Mutational analysis of a minibinder against a plant SAM domain-containing protein

The target was a SAM domain-containing protein from Mesangiospermae.

Target sequence: MIGQKFSKPQSEDTYYSRTRSMLQQLGLQKYEKNFKKGLLTDQTLPLLTDSALRDVKIPPGPRLLILDQIKRDPELVQAK

Starting minibinder: SSSLDDLKEQLKIIKSNLKAYKAMLKKTKDPSERALIKSVIKLYRKKKKELVKKIGGGDEEEEEEEE

The two are predicted to dock like this:
């Protein structure tokens, strides 16, 4: 991996690294802003529910993909 | 549509999620899951305080304090 990460010490970008990667893997990166609006951070991934995703206006298809990915990928649900 | 309206909408979402996590905590018995839920509740309470302050302060709807 070349180059340095330009990480901001601000809370929001720091808290969404795994979420952003997951959404990119699913082709759902456009919904990153929805996660941020509802404070659906990396820390909340193990507790994520369909209703939480609906509250931030994510459509049903993407909600199913997101929830399925979280169940299948234990690295997404591990706290750092 | 103004930045104030956006903050109010975000506060509504945060309050709704906070209520849902509190309900989840009441139904959860596993200590590790309870600790995770409590940490998320703490994060949401901090965000709620921040939003209330930005909107105009002074909104004290739920006070459960321990000093």
């Amino acid at each position: 991996m070349i180059g340095q990460k330009f990480s901001k010490p601000q809370s929001e970008d720091t808290y969404y690294s795994r979420t952003r990667s997951m959404l990119q893997q699913l082709g759902l990166q456009k919904y990153e802003k929805n996660f941020k609006k509802g404070l659906l951070t990396d820390q909340t991934l193990p507790l994520l529910t369909d209703s939480a995703l609906r509250d931030v206006k994510i459509p049903p298809g993407p909600r199913l993909l997101i929830l399925d990915q979280i169940k299948r990928d234990p690295e997404l649900v591990q706290a750092k | 549509s103004s930045s104030l309206d956006d903050l109010k909408e975000q506060l509504k979402i945060i309050k709704s999620n906070l209520k849902a996590y509190k309900a989840m905590l009441k139904k959860t018995k596993d200590p590790s899951e309870r600790a995770l839920i409590k940490s998320v509740i703490k994060l949401y309470r901090k965000k709620k305080k921040e939003l209330v302050k930005k909107i105009g302060g002074g909104d004290e709807e739920e006070e459960e304090e321990e000093e």

All structures and binding outcomes described here were computed, not measured.

(1) The first candidate carried Y44F in the binder's second helix, where Tyr44 had packed against target Leu39 and hydrogen-bonded to the backbone of target Gly38 and Leu39. Built from the starting design, it was predicted to be the stronger binder and became the template. Phe44 gave up the hydrogen bonds, kept the Leu39 contact and also reached target Thr44. Nonpolar packing appeared to matter more here than a hydroxyl, which is costly to remove from water.

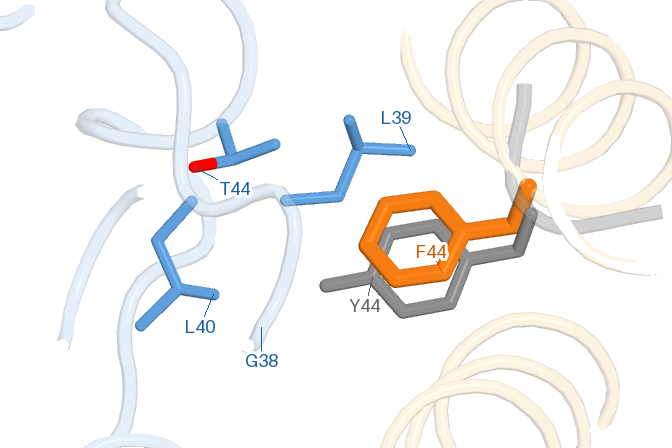
Y44F beside target Gly38, Leu39, Leu40 and Thr44, with the old side chain gray, the new one orange and target residues blue. In every panel, a dashed line is a polar contact in that particular model; the discussion ignores those that don't recur across predictions.

(2) Of the binder residues changed in K19R/E33R/L43M/R45K, only Leu43 had made steady contact, against target Leu39. Per the model, the set raised affinity, and it was carried forward. Met43 lay against target Leu39 and Thr41, while Arg33 grazed target Pro46 and Leu47. Binder Asn17 and Tyr21 also gained hydrogen bonds to the backbone of target Gly38 and Leu47, respectively. The broader interface may explain the gain, although no single mutation could be credited.

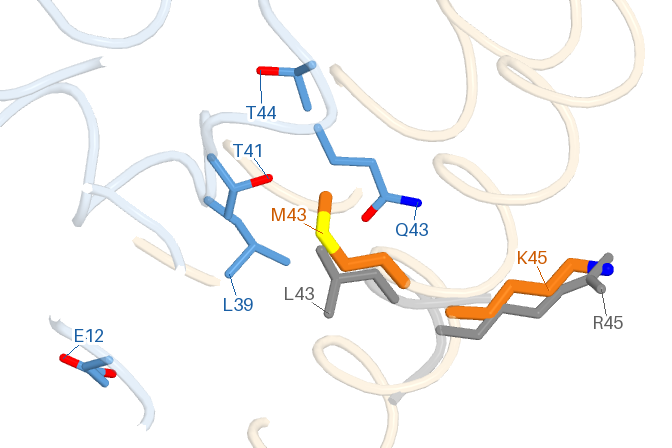
L43M and R45K, shown with target Glu12, Leu39, Thr41, Gln43 and Thr44.

(3) F44I replaced the ring resting on target Leu39 and Thr44. The modeled complex suggested much looser binding, so the template was retained. Ile44 scarcely reached target Leu39, and binder Tyr21 lost its backbone hydrogen bond. Hydrophobicity alone seemed insufficient, perhaps because a shorter, branched side chain could not fill the space of the ring.

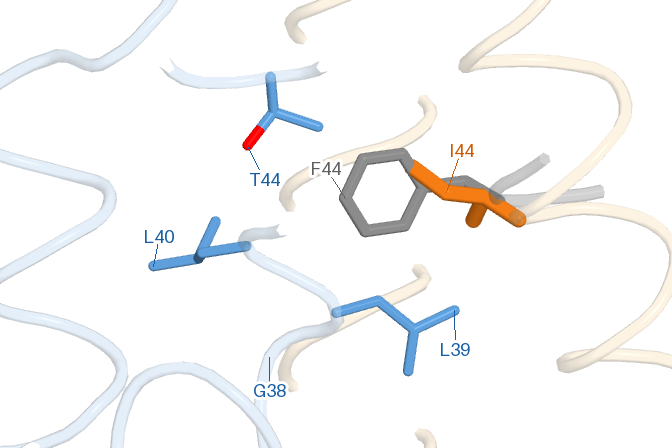
F44I beside target Gly38, Leu39, Leu40 and Thr44.

(4) K53A removed a second-helix lysine that had no lasting contact with the target. In the computational screen, it left binding essentially unchanged and was not adopted. Ala53 likewise stayed clear of the target. A salt bridge between binder Glu9 and target Lys57 disappeared, suggesting that this pairing contributed little.

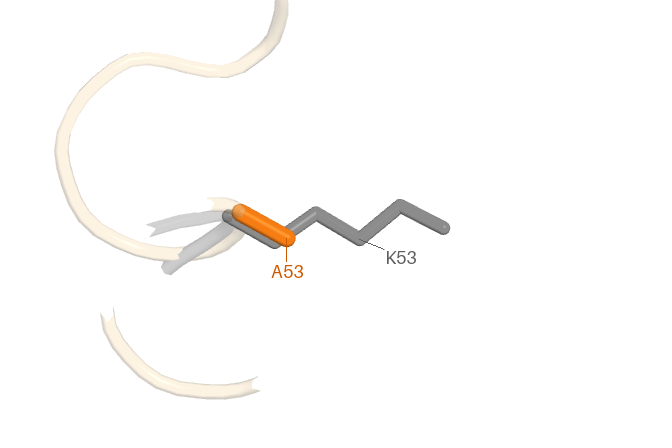
K53A, with no target residue near enough to be drawn.

(5) In M24L/R33E/V40F/F44L, binder Met24 had contacted target Leu47, Arg33 had grazed Pro46 and Leu47, Val40 had packed against Gln43, Thr44 and Leu47, and Phe44 against Leu39 and Thr44. The candidate showed far poorer predicted binding and was discarded. No reliable complex emerged. Crowding at position 40 and loss of the ring at 44 were plausible causes, but could not be separated.

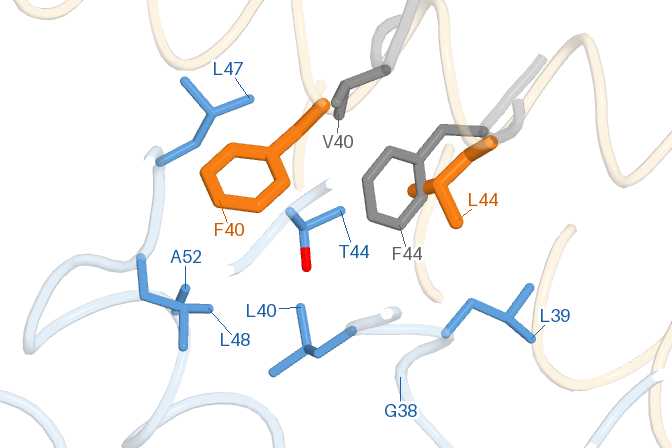
V40F and F44L, shown with target Leu39, Thr44, Leu47 and neighboring residues.

(6) A20E/K49R changed one residue in each binder helix, neither in steady contact with the target. The net result was improved predicted binding, and this candidate became the template. Glu20 packed against target Thr49 and hydrogen-bonded to it and to the backbone of target Ala52, while Arg49 made no lasting contact. The longer polar side chain at position 20 probably supplied the gain, despite the like charge of target Asp55 nearby.

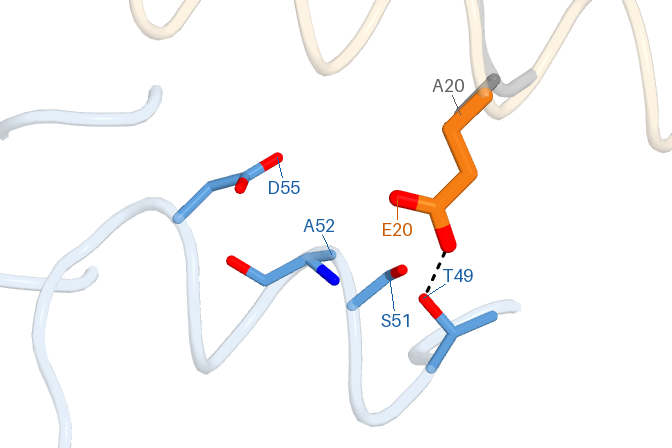
A20E beside target Thr49, Ser51, Ala52 and Asp55.

(7) E9R/Q10F/L36I/M43R altered both helices. Binder Glu9 and Gln10 had lain against target Lys37, the former also pairing with Lys57 and the latter bonding to the Lys37 backbone. Binder Leu36 had covered target Pro46 and Leu47, and Met43 had covered Leu39 and Thr41. This candidate was predicted to be a much weaker binder than the template and was rejected. Its placement was uncertain. Positive charge beside the target's lysines or against its Leu39 may have contributed, as may the lost hydrogen bond.

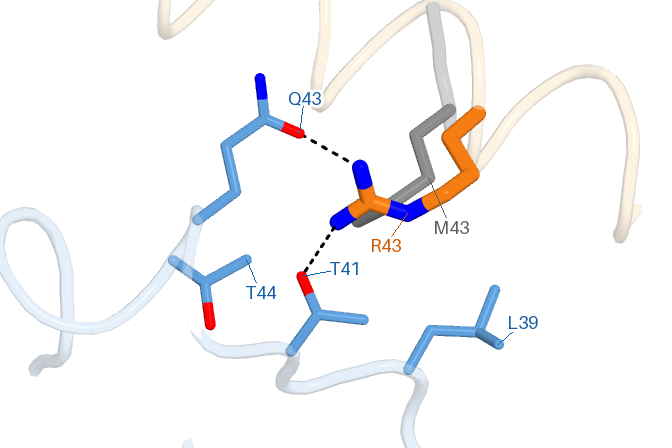
M43R beside target Leu39, Thr41, Gln43 and Thr44.

(8) S2N/S3E/K12R changed residues toward the binder's N terminus, none of which had steadily touched the target. According to the model, affinity rose, and the mutations entered the template. The new residues also stayed off the target, and the salt bridge from binder Glu9 to target Lys57 was lost. The contacts therefore did not explain the improvement.

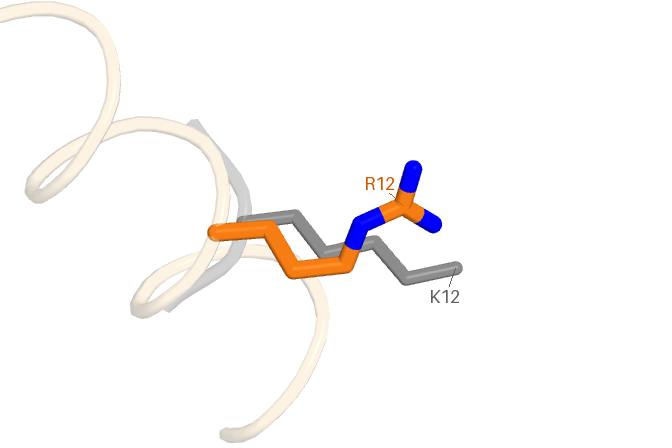
K12R, with no target residue within drawing range.

(9) K26R exchanged a first-helix lysine that lay outside the interface. The modeled complex indicated no appreciable change in binding, and the template stood. Arg26 kept the positive charge and formed no steady contact, consistent with a neutral substitution.

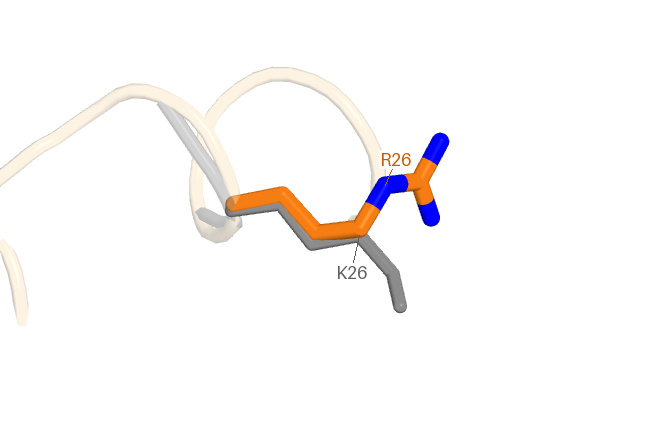
K26R, with no target residue close enough to appear.

(10) In I14V/M24D/I37W, binder Ile14 had brushed target Gly38 and Leu39, while Met24 and Ile37 had both rested on target Leu47. The screen predicted sharply weakened binding, and the candidate was dropped. The model could not dock it convincingly. A carboxylate and a bulky indole may each have disturbed the packing around target Leu47.

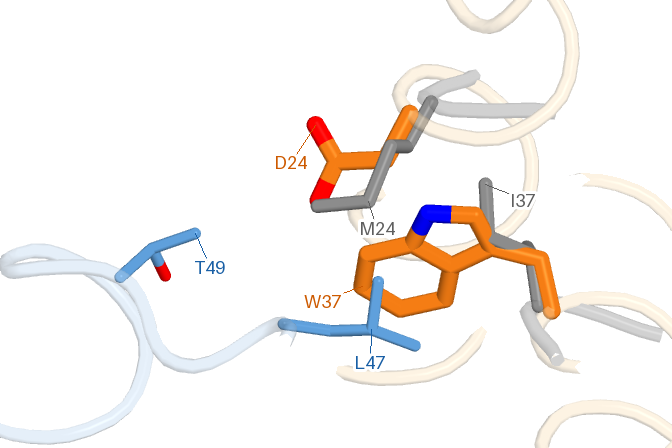
M24D and I37W near target Leu47 and Thr49, with the variant superimposed on the earlier design's pose.

(11) K29T/K38R altered lysines in the binder's connecting loop and second helix, both without stable target contacts. The candidate showed about the same predicted binding and was not carried forward. Neither replacement engaged the target, which probably accounted for the tolerance.

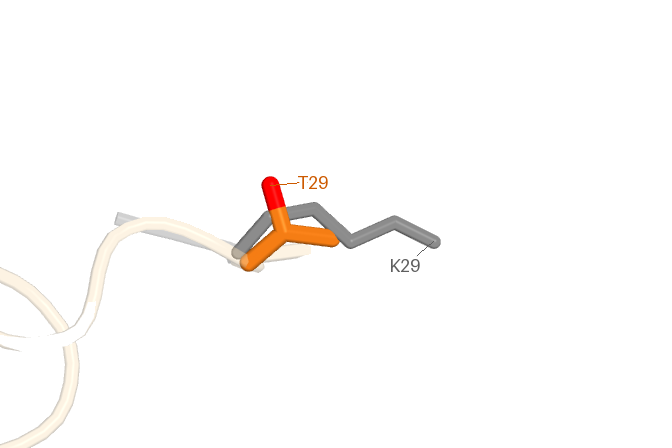
K29T, with no target residue near enough to be shown.

(12) I13Q replaced a first-helix isoleucine that had packed against target Lys37. The outcome was far poorer predicted binding, leaving the template in place. No trustworthy pose was obtained. As a single mutation, it showed that position 13 mattered, probably because isoleucine covered the hydrocarbon portion of the lysine better than a polar amide could.

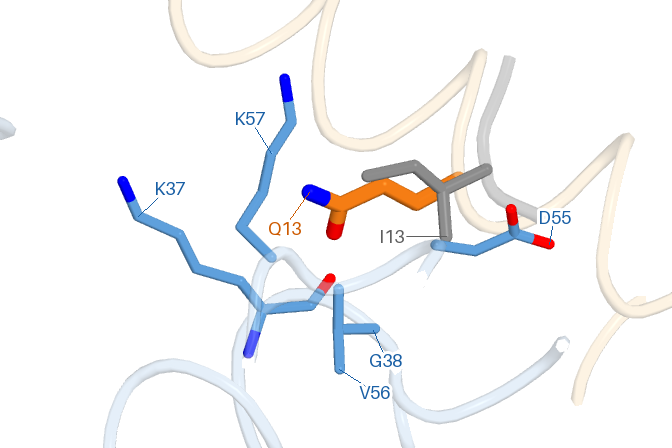
I13Q beside target Lys37, Gly38, Asp55, Val56 and Lys57.

(13) Before E20Q/Y21M/M43H, binder Glu20 had bonded to target Thr49, Tyr21 had packed against Leu47 and bonded to its backbone, and Met43 had contacted Leu39 and Thr41. The resulting candidate was computed to be much the weaker binder and was set aside. Its binding mode was unresolved. Methionine could not reproduce the tyrosine's hydrogen bond, and histidine brought polarity to a nonpolar contact, but individual effects remained unknown.

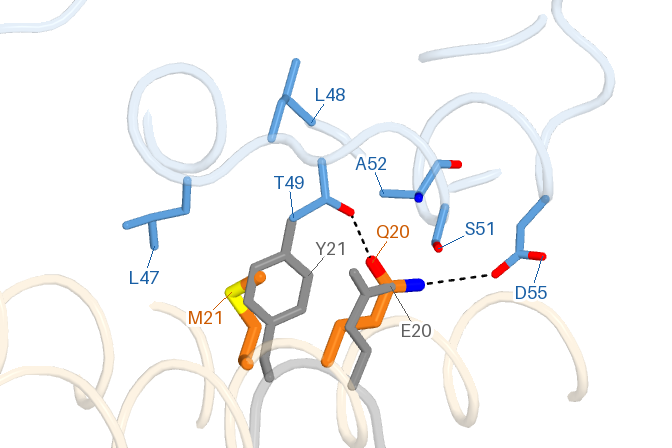
E20Q and Y21M, shown with target Leu47, Thr49, Ser51 and Asp55.

(14) E9D/Q10E/I14L/F44M changed binder Glu9 and Gln10, which had met target Lys37, along with Ile14 at the edge of Gly38 and Leu39, and Phe44 on Leu39. Per the model, affinity fell steeply, and the template was kept. No dependable arrangement was found. Unlike glutamine, glutamate cannot ordinarily donate a hydrogen bond to a backbone carbonyl, and the ring at 44 was again missing; either might have contributed.

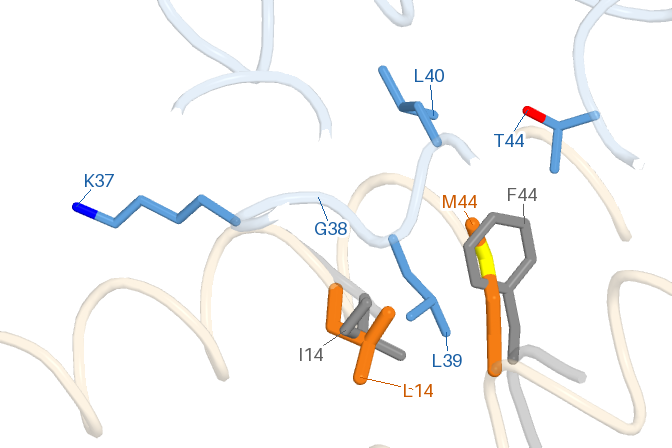
F44M and I14L, shown with target Lys37, Gly38, Leu39 and Thr44.

(15) In E20K/R33H/L36Q/I37R, binder Glu20 had engaged target Thr49 close to Asp55, Arg33 had bonded to the Pro46 backbone, Leu36 had covered Pro46 and Leu47, and Ile37 had covered Leu47. The modeled complex suggested little change in binding, so the set was not adopted. Lys20 formed a salt bridge with target Asp55 and a hydrogen bond to Ser51. His33 reached target Gln78, Ala79 and Lys80, and Arg37 bonded to the Lys80 backbone while still lying on Leu47. These gains may have offset losses elsewhere, since Gln36 made only glancing contacts, Val40 left target Thr44 and Leu47, and Tyr21 lost its backbone bond.

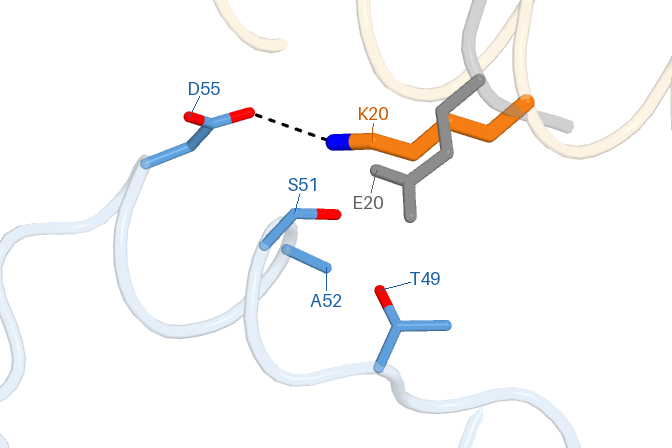
E20K beside target Thr49, Ser51, Ala52 and Asp55.

(16) Q10N/I13V/E20Q/F44I affected binder Gln10 and Ile13 at target Lys37, Glu20 at Thr49, and Phe44 at Leu39. The screen predicted a large loss of binding, and the candidate was rejected. Asn10 preserved the backbone hydrogen bond and Gln20 bonded to target Ser51 and Asp55, but Val13 and Ile44 only skimmed the target, and Tyr21 lost its backbone bond. Thinner packing was the likely cause, particularly as F44I had already been damaging alone.

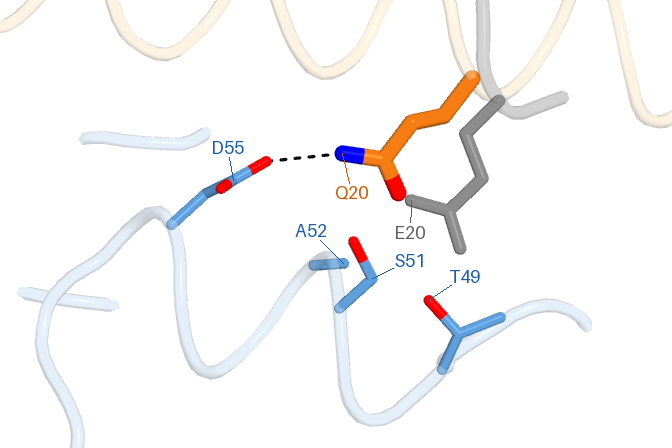
E20Q beside target Thr49, Ser51, Ala52 and Asp55.

(17) I14T/E20F/Y21I/M43W replaced binder residues that had lain, respectively, near target Gly38 and Leu39, on Thr49, on Leu47, and on Leu39 and Thr41. The candidate showed greatly reduced predicted binding and was not retained. It could not be positioned with confidence. Phe20 and Ile21 lacked side-chain hydrogen-bonding groups, and Trp43 may have been too large for its site.

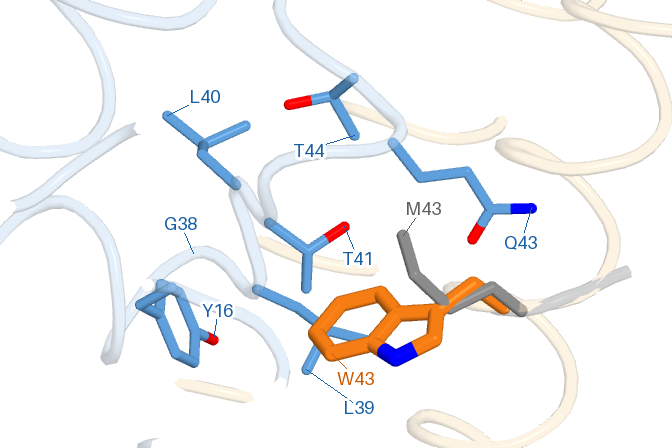
M43W near target Leu39, Thr41, Gln43 and Thr44, with the variant overlaid on the earlier design's pose.

(18) In I13V/N17D/F44Y, binder Ile13 had packed against target Lys37, Asn17 had bonded to the Gly38 backbone, and Phe44 had rested on Leu39. The overall result was much poorer predicted binding, and the template remained. No credible complex was produced. The candidate shortened a sensitive side chain, removed a hydrogen-bond donor and reversed the favorable Y44F mutation, so the loss may have had several sources.

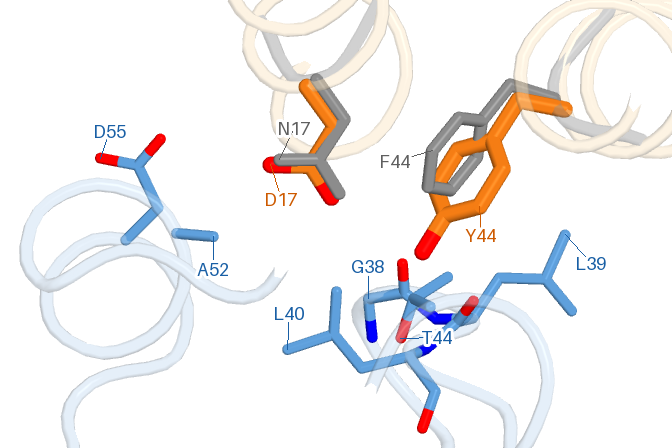
N17D and F44Y near target Gly38, Leu39, Thr44 and Asp55, with the variant placed on the earlier design's pose.

The best design was candidate 8, which had accumulated S2N/S3E/K12R/K19R/A20E/E33R/L43M/Y44F/R45K/K49R. It had a confidently modeled interface and was predicted to bind far better than the starting design.

Final sequence: SNELDDLKEQLRIIKSNLREYKAMLKKTKDPSRRALIKSVIKMFKKKKRELVKKIGGGDEEEEEEEE

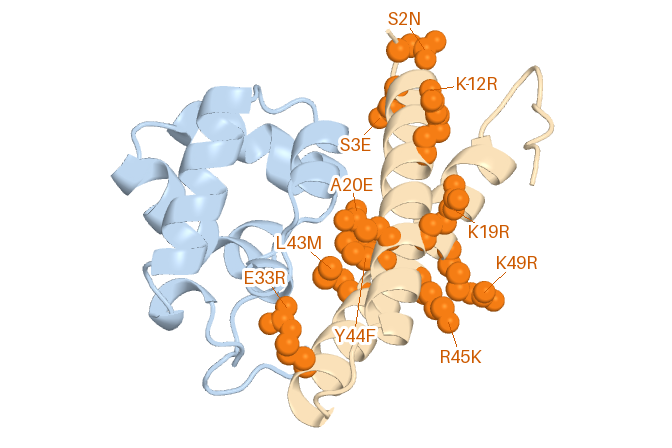
The final complex, with the target pale blue, the binder pale orange and side chains that differ from the start as orange spheres.

Taken together, the predictions favored nonpolar coverage of two leucines in the target's loops. Target Leu39 was met by binder Met43, Phe44 and Lys47, and target Leu47 by binder Tyr21, Met24, Leu36, Ile37 and Val40. The clearest preferences, each isolated by single mutations, were phenylalanine over tyrosine or isoleucine at binder position 44, and isoleucine over glutamine at position 13, against target Lys37.

Around this core, the favored designs offered hydrogen bonds from binder Gln10, Asn17, Tyr21 and Arg33 to the target backbone, and from binder Ser16 and Ser39 to target Asp55 and Gln43. Position 20 appeared to suit a long polar side chain, either glutamate facing target Thr49 or, in one combination, lysine facing target Asp55. The predictions argued against losing the ring at 44 or making position 13 polar. More tentatively, because those mutations came in groups, they disfavored bulky aromatics at binder positions 37, 40 and 43, and charged residues at 24 and 43.